The target is a lipocalin-like protein from Sphingobacterium.

Target sequence: MKTRILCTLLIMGAVMIGKAQEKTEDIVGKWTVTKLVQQIPEGKDNPTVRTDSYKTGENVWQILKNGKASNKQKDRKSVKGYYVYVEDGKLYLTHKDAAANELYLLQLKDRQLLMYDVLAHDFDDANGYKSIHYLVKLKE

Starting minibinder sequence: MSMREVARRFLEENREALPGVRVKLLPKSKDLYEVQVFVREESLLEAIREIYRFFPEPENMVIYRLSNGKYLIIFLSREA

The two are predicted to dock like this:
Amino acid sequence: MKTRILCTLLIMGAVMIGKAQEKTEDIVGKWTVTKLVQQIPEGKDNPTVRTDSYKTGENVWQILKNGKASNKQKDRKSVKGYYVYVEDGKLYLTHKDAAANELYLLQLKDRQLLMYDVLAHDFDDANGYKSIHYLVKLKE
Amino acid sequence: MSMREVARRFLEENREALPGVRVKLLPKSKDLYEVQVFVREESLLEAIREIYRFFPEPENMVIYRLSNGKYLIIFLSREA
């Protein structure tokens, strides 16, 4: 099951990656979430798109040169234990605690970092569930 | 107990009973989270029961049937 899911994601990602191969050093820094966009299929052909906006500094990801990452949300403790890795030319972000059940595909596009929740995001169906965080880089 | 720890325990204790279950936590305000739970079609009722068992006072629960046969359950829960 997970192997089939990964293969599906690689096929979808290969179309997207055909234009660029991403490296960890390209995404080092602090990134503030600007929005989370979700497409929710509420029937066959009428997906609803929800957007949850964030102010600068409200939800920040830090990615270090060694691939370690953390998430700091306003008024909450920093969550450490994330790390970035490369697999088949793609950048992924996950947490070392498997019970967290988090896996994101990272893509750098037009100075934005896109985080796809690949365990939930339906890459095969245009009308399926979609989940993308959009981030912009903060100055160091 | 933090909402992240609530979610972690929910996932760990339900790994076998709710195969493939996933949880997203979206902070809405200081103590308030929108919790999103993804479950298989056959697990919906059990997931609802376990949500009420683990998450503090779930409110405004909405259930969407996704095109891939899974369910998305969205509710509000306030961190203690």

All structures and binding effects described here are computed predictions rather than measurements.

The first mutant changes the binder's R to K at position 8 and L to I at position 26, and it outperforms the starting design in silico. On the first helix, R8 only grazes target D97 and A99, whereas K8 forms a salt bridge with D97. On the first strand, I26 rests against target L36, as the leucine does. Binder E12 also settles against target A99, near the like-charged D97, and binder Q36 gains a hydrogen bond to target Y129. Neither substitution can be credited alone, and both enter the parent sequence, the best design so far.

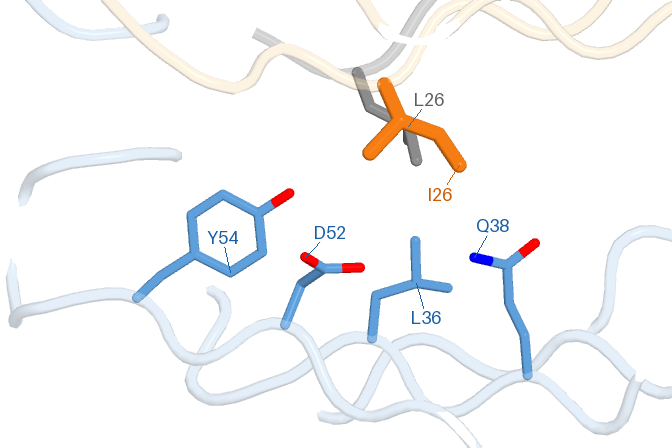
L to I at position 26, with the old side chain gray, the new one orange, and target L36, Q38, D52 and Y54 blue. Only one of the repeated predictions is pictured each time, with dashes for its possible hydrogen bonds; the text goes by what most predictions agree on, which may be fewer bonds.

Pairing S to K at position 29 with R to L at position 65 is predicted to be neutral. Position 29 gives up a backbone hydrogen bond with target R76, and position 65, on the third strand, loses a glancing contact with target P41. These contacts appear dispensable, but the parent sequence stays.

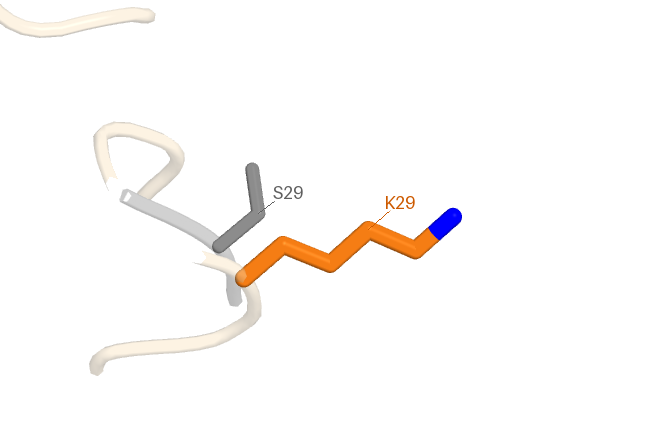
S to K at position 29, with no target residue near enough to draw.

F to A at position 38 is predicted to diminish binding sharply. In the parent sequence, this second-strand ring lies against target A120 and Y129. The mutant cannot be placed on the target with confidence, so its contacts are unknown, but a methyl group probably leaves much of that hydrophobic patch uncovered.

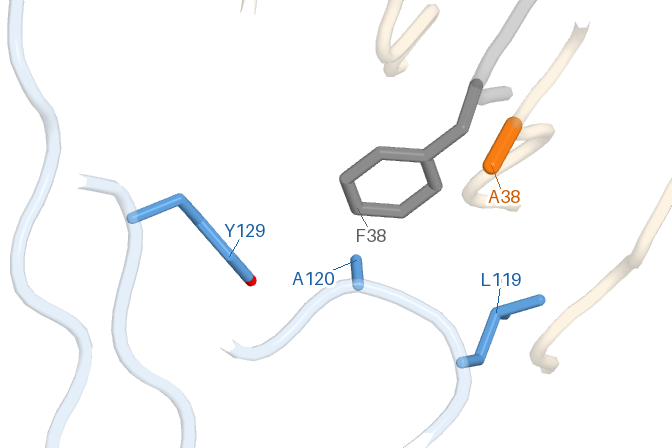
F to A at position 38, beside target L119, A120 and Y129.

R to Y at position 22 is predicted to boost binding. The arginine, on the first strand, leans on target N101 and L119. Tyrosine keeps those neighbors, adds packing against target D117 and A120, and hydrogen-bonds to D117. A ring tipped with a hydroxyl seems well matched to a nonpolar surface bordered by a carboxylate. Although binder K24 loses its hydrogen bond to target Y129, Y22 joins the parent sequence.

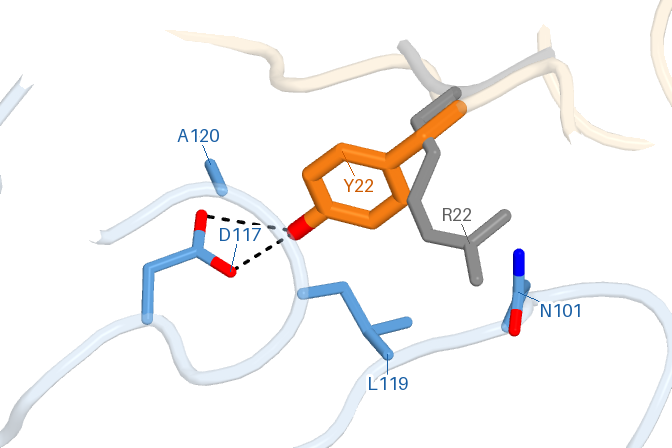
R to Y at position 22, among target N101, D117, L119 and A120.

With I to E at position 26, the mutant underperforms in silico. Glutamate still touches target L36 and adds hydrogen bonds to target Y54 and H133, while binder Q36 and S67 lose theirs to target Y129 and D125. The new bonds may not repay the cost of stripping water from a charge beside a leucine.

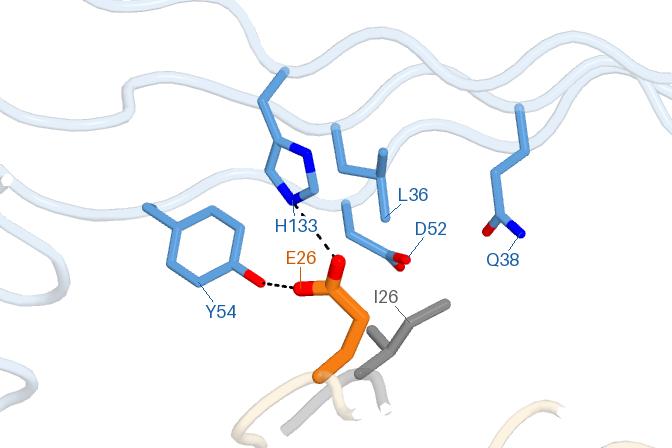
I to E at position 26, with target L36, Q38, D52, Y54 and H133.

L to I at position 66 leaves predicted binding about the same. Either isomer on the third strand sits against target P41, suggesting that the branching of this hydrophobic side chain matters little. The parent sequence keeps leucine.

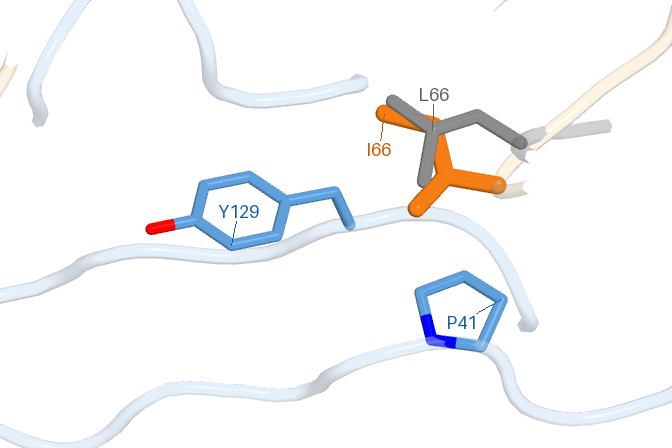
L to I at position 66, near target P41 and Y129.

E to D at position 34 is predicted to be neutral and is not adopted. The shorter acid on the second strand still forms a salt bridge with target R50. Elsewhere, new packing against target I40 and R50 may offset lost hydrogen bonds to target Y129 and D125.

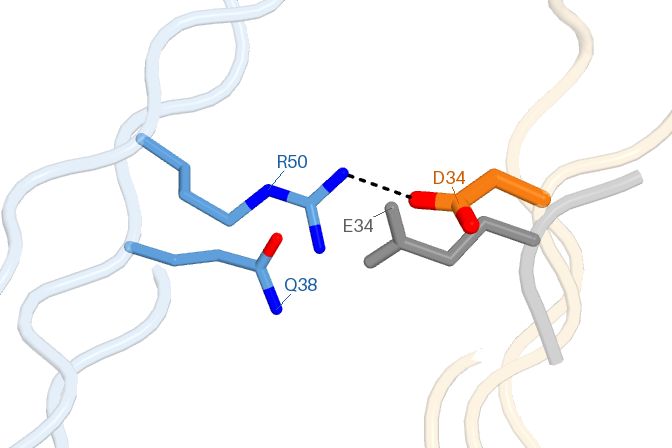
E to D at position 34, alongside target Q38 and R50.

Y to W at position 22 is predicted to be strongly deleterious. Tryptophan touches target N101, E102 and L119, but gives up tyrosine's packing against target D117 and A120 and its hydrogen bond to D117. Aromatic character alone seems insufficient, perhaps because the larger ring cannot sit in the same place.

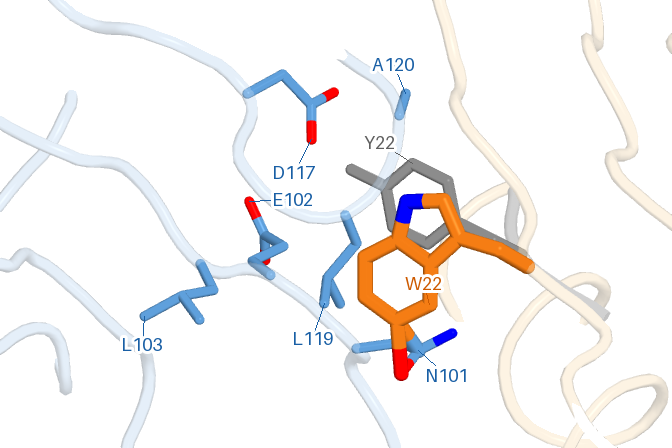
Y to W at position 22, with target N101, E102, L103, D117, L119 and A120.

The mutant carrying K to R at position 24 underperforms the parent sequence in silico. This first-strand lysine forms a salt bridge with target D117 and a hydrogen bond to target S131. Arginine keeps the bridge but bonds to the backbone of target N101 in place of S131, and binder Y22 loses its hold on D117. The bulkier charged group may crowd the tyrosine, so even a conservative substitution calls for a look at its neighbors.

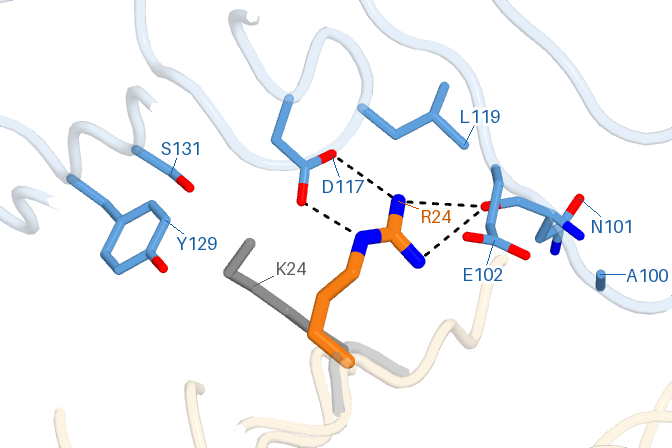
K to R at position 24, with target residues including N101, D117, Y129 and S131.

Together, L to E at position 32 and E to R at position 34 make little predicted difference, and neither is kept. Position 32 loses its backbone hydrogen bond with target R76. Binder R34 now faces the like charge of target R50 but finds a salt bridge with target D52. Having both charges nearby may let the target accommodate the reversal.

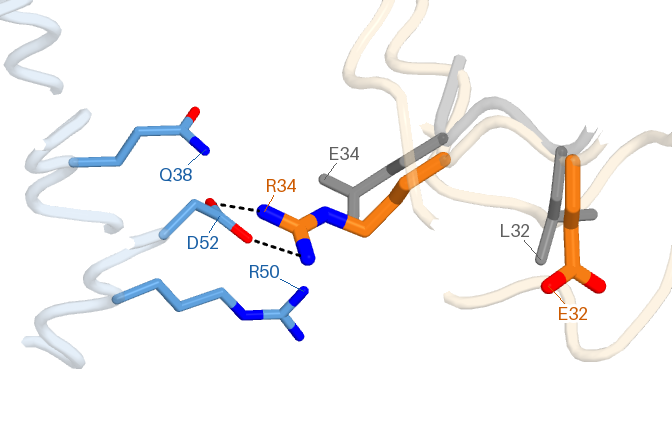
L to E at position 32 and E to R at position 34, with target Q38, R50 and D52.

P to G at position 27 is predicted to be beneficial and is carried into the parent sequence. Proline presses against target Q73, while glycine only brushes target Y54, Q73 and R76, and binder K30 loses a backbone hydrogen bond with R76. These contacts do not explain the gain. One possibility is that removing proline's rigid ring lets the first strand relax.

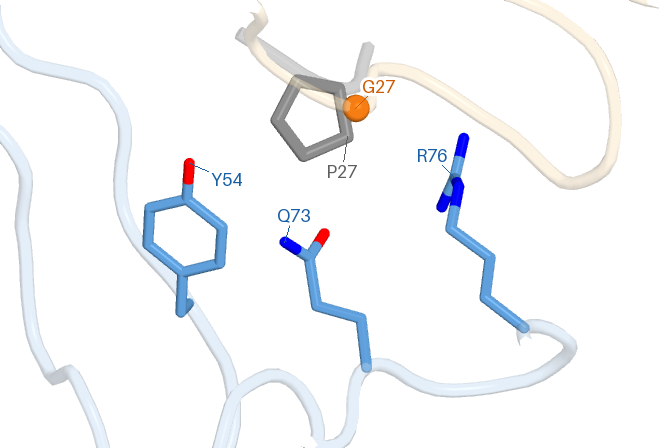
P to G at position 27, near target Y54, Q73 and R76.

Combining Y to R at position 22 with E to D at position 34 gives a mutant that underperforms by a wide margin in silico. Binder D34 keeps the salt bridge with target R50. Binder R22 forms one with target D117 and bonds to the backbone of target N101, but lacks tyrosine's packing against D117 and A120. The first helix also loses contacts with target H95 and A99. The earlier single substitutions point to position 22 as the likelier cause, though a joint effect remains possible.

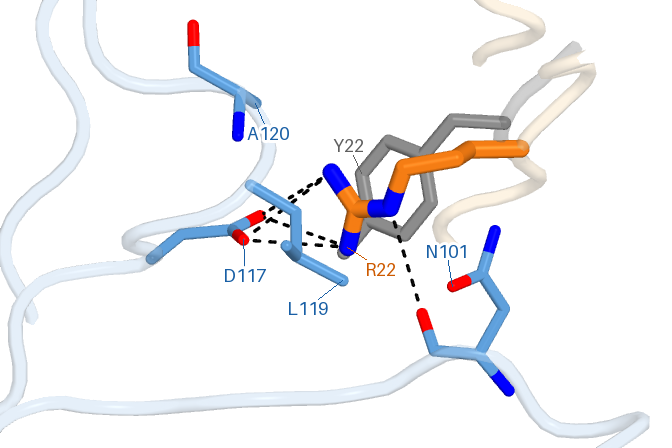
Y to R at position 22, among target N101, D117, L119 and A120.

K to P at position 24 is predicted to diminish binding greatly. Proline scarcely reaches target D117, and both the salt bridge to it and the hydrogen bond to target S131 disappear. Proline also lacks a backbone NH and may distort the strand, so the loss need not come from charge alone.

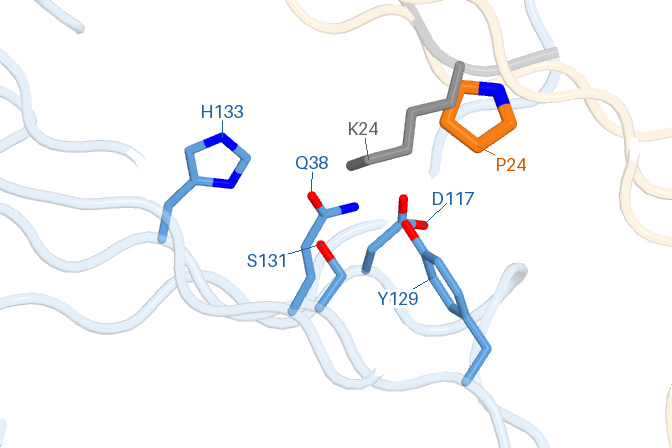
K to P at position 24, with target Q38, D117, Y129, S131 and H133.

E to L at position 12 performs on a par with the parent sequence in silico and is set aside. Leucine preserves this helix position's contact with target A99 and removes a negative charge near target D97, which suggests that the repulsion costs little.

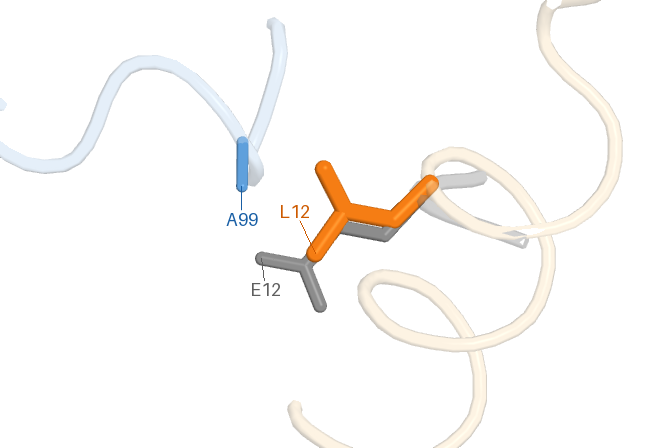
E to L at position 12, beside target A99.

For R to E at position 15, the prediction is neutral, so arginine stays. This loop residue only skims target A99, and glutamate makes no lasting contact, leaving little for the charge reversal to disturb.

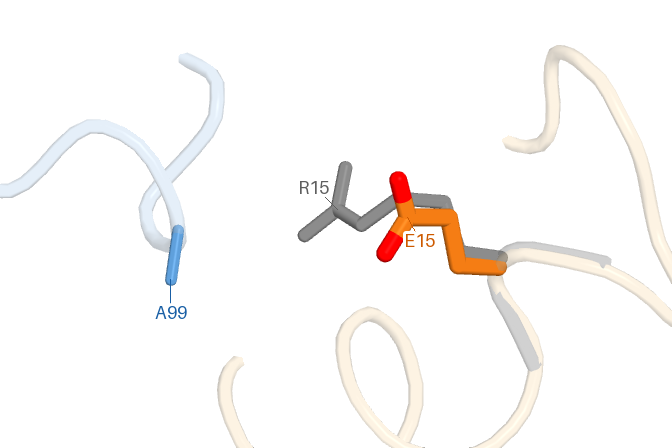
R to E at position 15, near target A99.

Y to E at position 22 is predicted to be highly deleterious. Glutamate still touches target L119 but loses the packing against target A120, and it puts a negative charge beside target D117, where tyrosine donates a hydrogen bond. Binder K24 also loses its bond to target S131. Repulsion and lost packing probably both contribute.

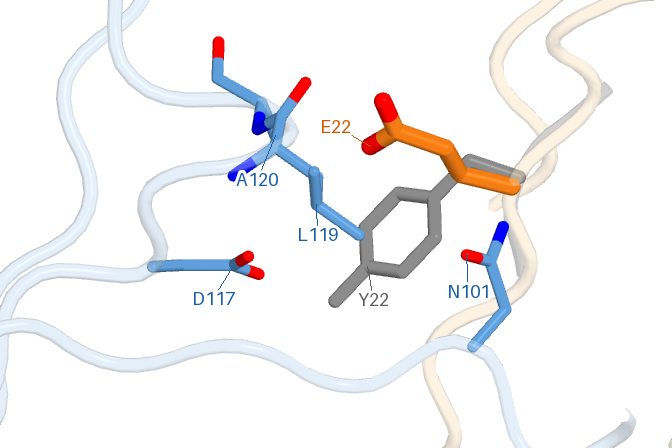
Y to E at position 22, among target N101, D117, L119 and A120.

E to R at position 57 has no appreciable predicted effect and is not retained. Neither side chain makes steady contact with the target from this loop.

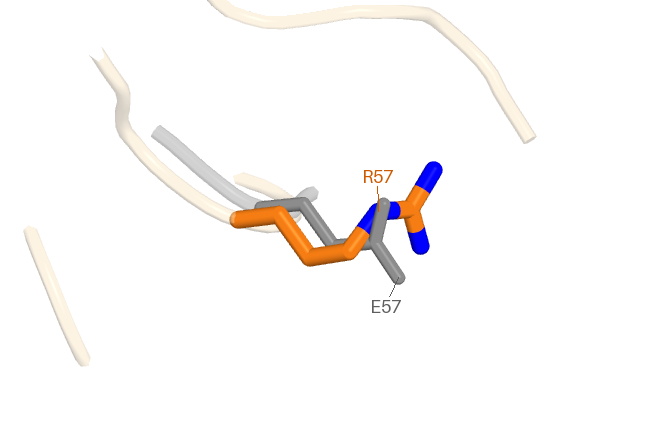
E to R at position 57, with no target residue within drawing range.

The best design, which far outperforms the start in silico, carries R to K at position 8, R to Y at position 22, L to I at position 26 and P to G at position 27. Its interface is predicted with confidence.

Final sequence: MSMREVAKRFLEENREALPGVYVKLIGKSKDLYEVQVFVREESLLEAIREIYRFFPEPENMVIYRLSNGKYLIIFLSREA

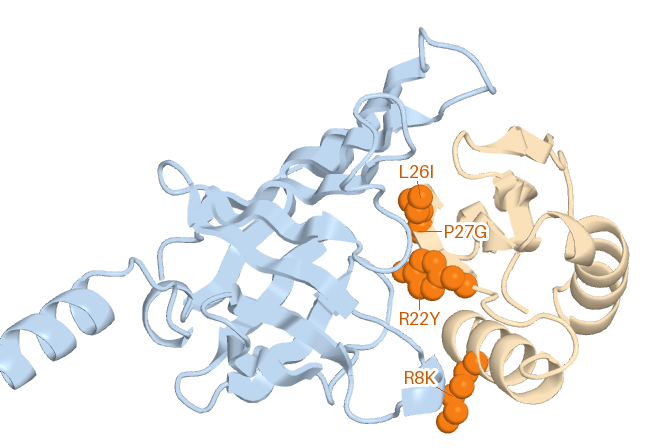
The final complex, with the target pale blue, the binder pale orange and side chains that differ from the start as orange spheres.

The predictions favor a binder that covers target L119, A120 and Y129 with aromatic rings while offering polar partners to target D117. That means tyrosine at position 22, phenylalanine at 38 and lysine at 24. They also favor a hydrophobic residue at 26 against target L36, and glycine over proline at 27. Lysine at 8 pairs with target D97, though its benefit is seen only together with isoleucine at 26. Binder R4, Y33 and Y64 contact target E102, R76 and I40, respectively, but their preferences are untested.

Binder positions 12, 15, 29, 32, 34, 57, 65 and 66 tolerate the substitutions tried, with no clear gain. The predictions argue against tryptophan, glutamate or arginine at 22, arginine or proline at 24, glutamate at 26, and trimming the ring at 38 to alanine.